# Designing a minibinder for FN3con

FN3con is a synthetic consensus fibronectin type III domain, a small sandwich of beta strands. The site considered here covers several strands and their neighboring loops, and a 90-residue minibinder lies against it with two helices.

Target sequence: MHHHHHHLVPRGSPSPPGNLRVTDVTSTSVTLSWEPPPGPITGYRVEYREAGGEWKEVTVPGSETSYTVTGLKPGTEYEFRVRAVNGAGEGPPSSVSVTT

Starting binder sequence: MPPTTPEDRRERRRLRRRYILQARNAREHMRSDRRLIRRYRRELRRLRNADEPDEELIEYYIGLIRSSIRHYYRAIAIYRRNRRLAAALA

All structures and effects on binding described here come from computation, not experiment. Each candidate carries one or more edits to the binder and is compared with the reference, the best design so far.

## Helix 1 and the target's strands

What happens when R18D, L36K and S67F are made together? The candidate is predicted to bind much more weakly and has no reliable pose. In the starting design, binder R18 hydrogen bonds to the backbone of target T99 and T100, binder L36 rests against target E35, and binder S67, on helix 2, hydrogen bonds to target T65. Aspartate cannot donate arginine's bonds and phenylalanine lacks serine's hydroxyl, but no single edit can be blamed.

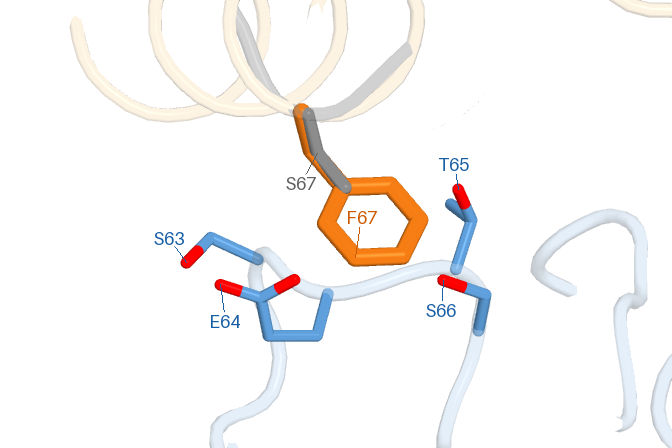
S67F near target S63, E64, T65 and S66, with the candidate laid onto the earlier pose; the old side chain is gray, the new one orange and target residues blue. These views use one predicted model apiece and draw its polar contacts as dashes; the description keeps to bonds found in a majority of the models.

How do R18F, Q22R and R81K fare? Predicted binding is weaker, and the pose is uncertain. Phenylalanine cannot supply binder R18's hydrogen bonds, while binder Q22 only grazes target V25 to begin with. On helix 2, lysine keeps the charge of binder R81 but may not reproduce its salt bridge with target D24.

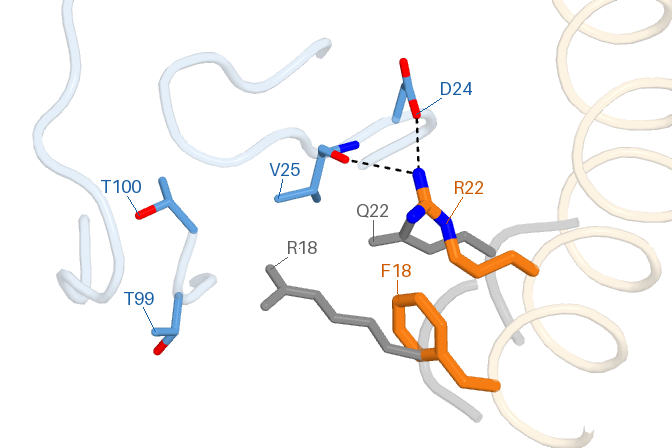
R18F and Q22R with target D24, V25, T99 and T100.

What does R39I do alone? This candidate is predicted to bind far more weakly, with no dependable placement on the target. Binder R39 forms a salt bridge with target E35, which a short, uncharged isoleucine cannot replace. That pairing probably helps position the starting design, which remains the reference.

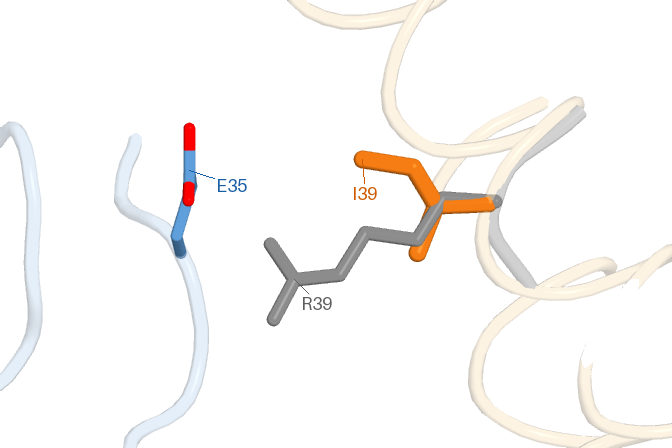
R39I beside target E35, with the candidate laid onto the earlier pose.

What follows from D8E, H29D and D33F? The candidate is predicted to bind more tightly and becomes the reference, carrying all three edits forward. Binder H29 hydrogen bonded to target R21; D29 makes a salt bridge with it and still packs against target T23. Opposite charges are a plausible source of the gain, though the edits are not separated here. Binder F33 lightly touches target S33 and T65, where D33 had no steady contact, and binder position 8 has none before or after.

Other hydrogen bonds shift too. Binder S67 trades target T65 for the backbone of target S63, binder H71 gains target E64, and binder N25 lets go of the backbone of target V22.

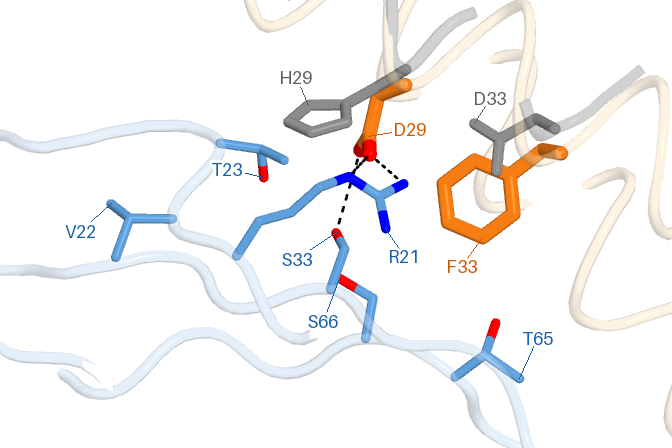
H29D and D33F among target R21, V22, T23, S33, T65 and S66.

## Along helix 2

What is the effect of H71N? Tighter binding is predicted, so this candidate takes over as the reference. Binder H71 hydrogen bonded to target E64 and leaned on target S66, whereas N71 hydrogen bonds to target T65 and S66. Its compact amide can both donate and accept, which seems to suit these neighboring hydroxyl-bearing residues.

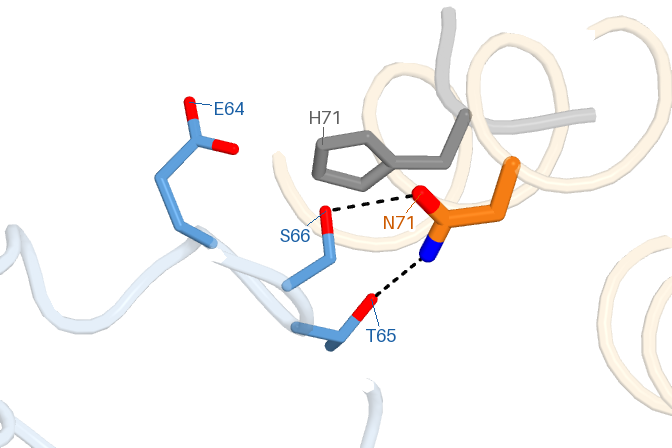
H71N with target E64, T65 and S66.

And G63I? The design is predicted to bind much more weakly, and no trustworthy pose emerges. Binder G63 just brushes target S63. Glycine has no side chain, so a branched isoleucine here probably keeps the helix from approaching closely. A position with little contact can still matter for the space it leaves.

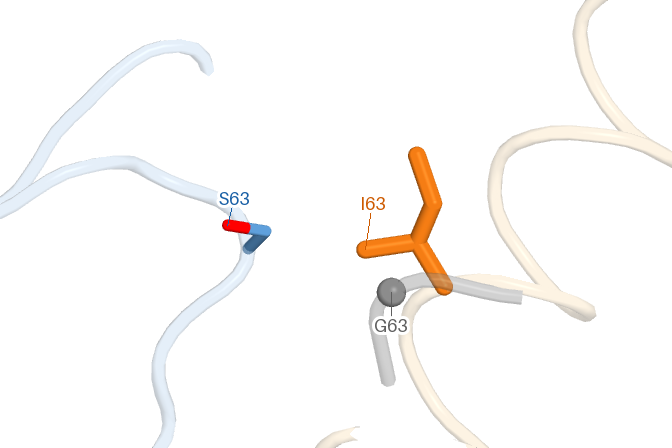
G63I next to target S63.

How does the pair L57F and I78V compare? It is predicted to bind much more tightly, and both edits enter the reference. Binder L57 packed against target P40; the larger F57 keeps that contact and also reaches target L8. Binder V78 sits against target D24, as I78 did. The broader nonpolar contact of the ring is the likelier explanation, although neither edit is tested alone.

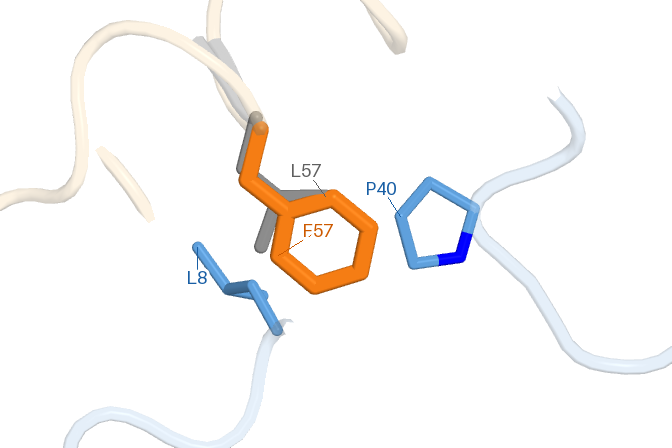
L57F with target L8 and P40.

What about N71T, R74D and V78T? Together they are predicted to bind more weakly. Binder T71 keeps the hydrogen bond to target T65 but not the one to S66. Binder D74 also loses R74's bond to target S66, and binder T78 leaves target D24, only skimming T23. Helix 1 contacts rearrange, with new hydrogen bonds from binder D29 to target S33 and binder S32 to target E35. These apparently do not offset the losses, which include binder S67's bond to the target T65 backbone, present again in the reference.

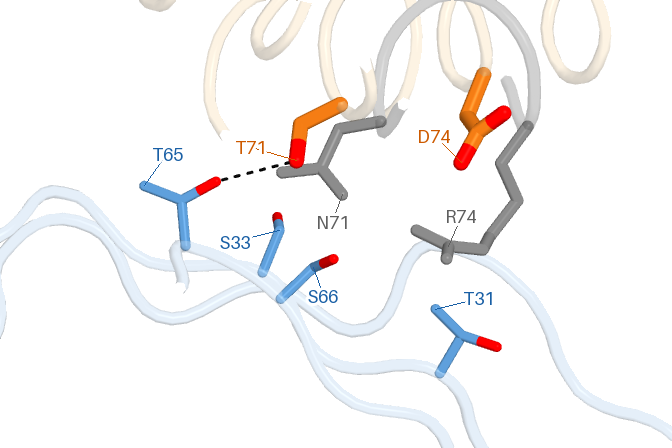
N71T and R74D near target T31, S33, T65 and S66.

## Facing the target's loops

What comes of combining L36M with S67F? Predicted binding is far weaker, and the pose cannot be trusted. Methionine stays nonpolar where binder L36 meets target E35, but phenylalanine removes the hydroxyl that links binder S67 to target T65 and adds considerable bulk. Both candidates containing S67F fare poorly, which casts suspicion on it, though both also alter binder position 36.

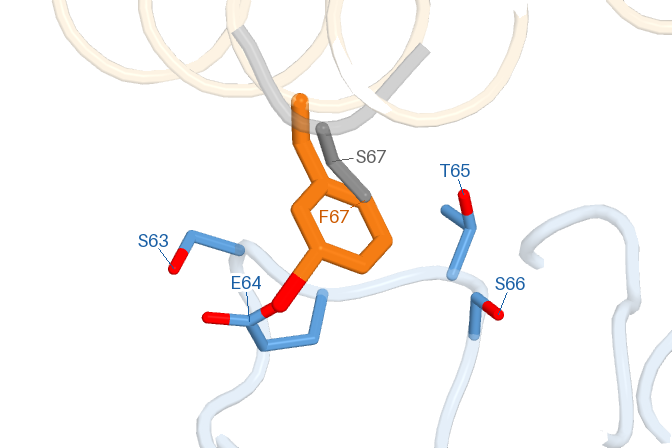
S67F with target S63, E64, T65 and S66.

Where do G63A and R74E lead? This candidate is predicted to bind more weakly than the reference. Binder A63 touches target S63 as lightly as glycine did, while binder E74 loses arginine's hydrogen bond to target S66 and finds no steady partner. Both acidic replacements at binder position 74 give up that bond, perhaps because they are shorter or are repelled by nearby target E64. A cost from alanine cannot be excluded.

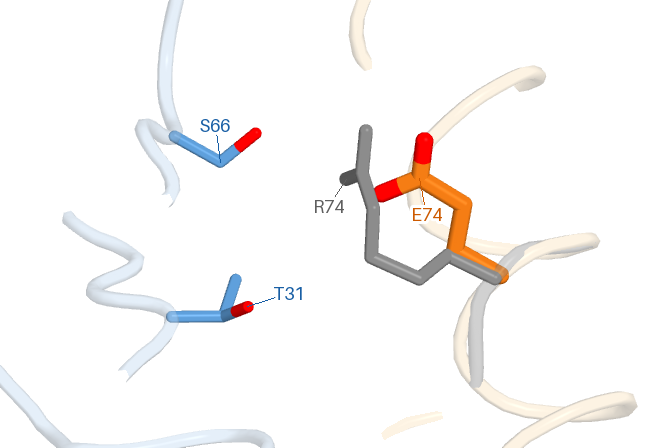
R74E near target T31 and S66.

How does the binder respond to Y40F, Y60F and V78Y? It is predicted to bind far more weakly and has no convincing pose. In the reference, binder Y40 has only marginal contact with target P36, binder Y60 lies against target P40 and I41, and binder V78 meets target D24. Two edits remove a hydroxyl, and the third puts a large ring in valine's place. Crowding at binder position 78 is possible, but the cause is unresolved.

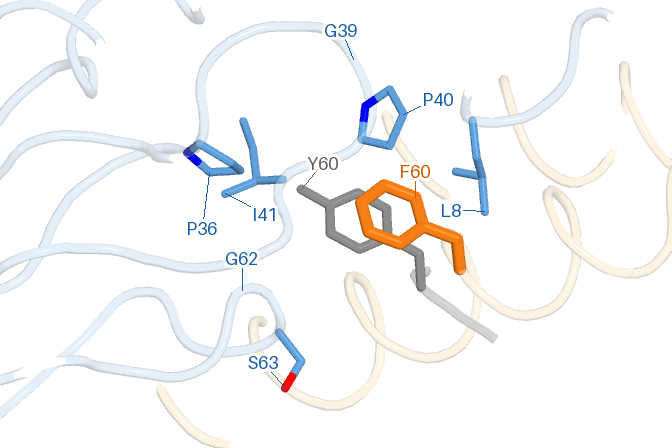
Y60F among target L8, P36, G39, P40, I41, G62 and S63.

What does E52N change? Predicted binding is about the same, and the edit is not kept. This position lies in the binder loop between the helices, and neither side chain contacts the target steadily. Elsewhere, binder R39 regains its salt bridge with target E35 and binder F57 picks up target G39, with no net benefit.

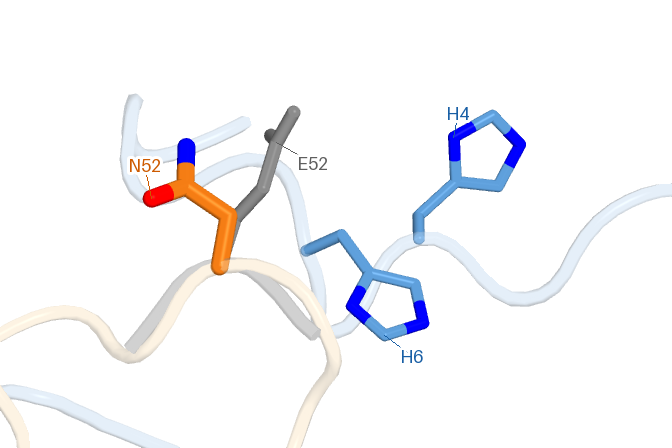
E52N with target H4 and H6.

What results from Y40K, D51E and N71D? Much weaker binding is predicted, with the binder's placement left in doubt. Binder Y40 only grazes target P36, and binder D51, in the loop, has no regular partner. Binder N71, however, bonds to target T65 and S66. Aspartate has a similar shape but loses the amide donor and brings negative charge near target E64. That may contribute, as may the other two edits.

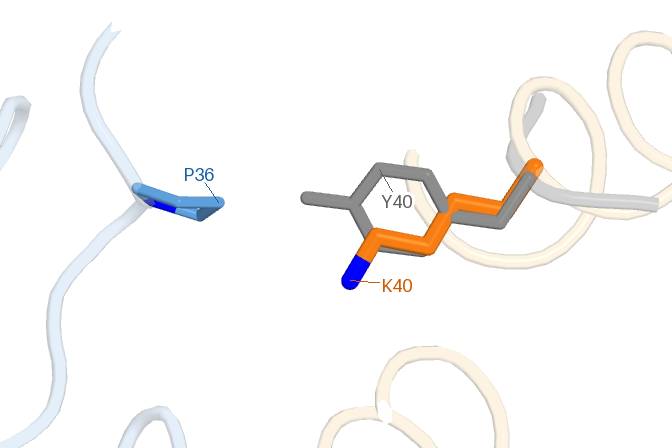
Y40K beside target P36, with the candidate laid onto the earlier pose.

## Across both helices

What do F57Y, S67E and R81Q do together? The candidate is predicted to bind much more weakly, and its pose is unreliable. Tyrosine adds a polar group where binder F57 meets nonpolar target L8 and P40. Glutamate replaces the small binder S67 beside target T65, and glutamine removes the charge that pairs binder R81 with target D24. Any of these could account for the drop.

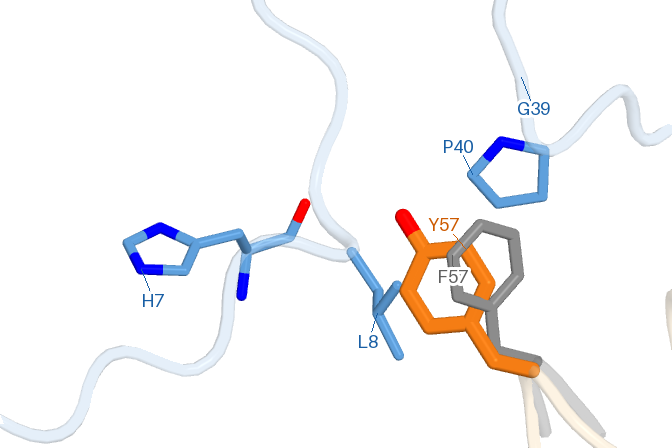
F57Y near target H7, L8, G39 and P40, with the candidate laid onto the earlier pose.

How do L36F, L64F and N82M turn out? The prediction is for far weaker binding, without a credible pose. Binder L36 packs against target E35, binder L64 fits against target P36 and S63, and binder N82 hardly meets target D24. Rigid rings may be too bulky for the spaces these leucines fill, although their effects cannot be told apart from that of the methionine.

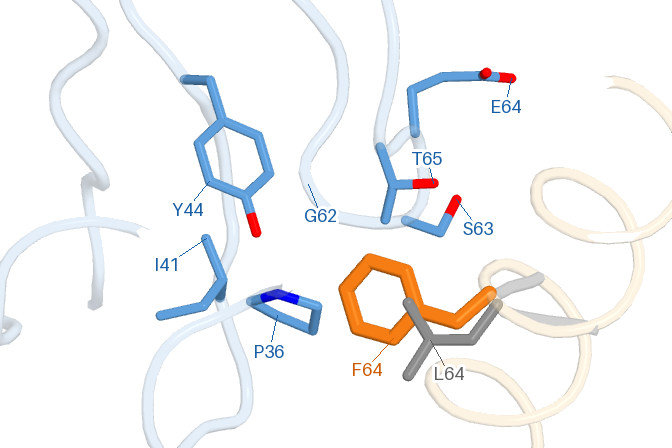
L64F among target P36, I41, Y44, G62, S63, E64 and T65, with the candidate laid onto the earlier pose.

What is the result of F33T? This single edit is predicted to make the design bind more weakly. In the current reference, binder F33 has settled against target T23 and S33, while the smaller threonine makes no steady contact. A new hydrogen bond from binder S67 to target E64 does not compensate. The ring's cover of this strand surface therefore appears to be useful.

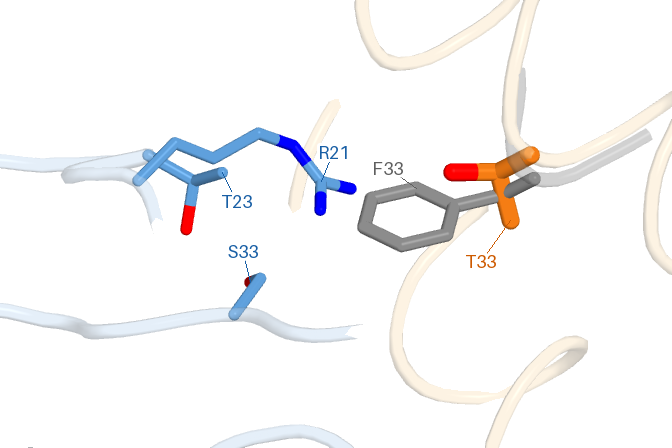
F33T with target R21, T23 and S33.

## The complete interface

The best design carries D8E, H29D, D33F, L57F, H71N and I78V. It is predicted to bind much more tightly than the starting design, and its modelled interface is confident.

Final binder sequence: MPPTTPEERRERRRLRRRYILQARNAREDMRSFRRLIRRYRRELRRLRNADEPDEEFIEYYIGLIRSSIRNYYRAIAVYRRNRRLAAALA

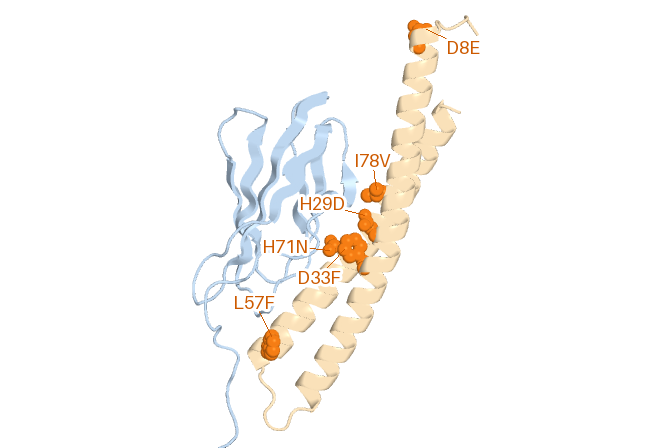
The final complex, with the target pale blue, the binder pale orange and side chains that differ from the start as orange spheres.

On helix 1, the predictions favor an acidic residue at binder position 29 opposite target R21, and an aromatic ring at 33 over target T23 and S33. Binder R18 bonds to the target T99 backbone, and binder L36 rests on target E35. Binder R39 is worth keeping, given its importance early on, although its salt bridge is absent from the final model.

On helix 2, they favor nonpolar packing by binder F57, Y60 and L64 around target L8, P40, I41 and P36. Target L8 directly follows the histidine tag, so that contact may be specific to this construct. Small polar side chains, binder S67 and N71, suit target T65 and S66. Binder arginines 70, 74 and 81 pair with target E64, S66 and D24, respectively, with a modest nonpolar residue at binder position 78 also against target D24.

The clearest things to avoid are bulk at binder position 63 and the loss of the ring at 33 or the arginine at 39. Less certainly, because these edits come only in combinations, the predictions also disfavor larger side chains at binder position 67, rings at 36, 64 and 78, and acidic residues at 71 and 74.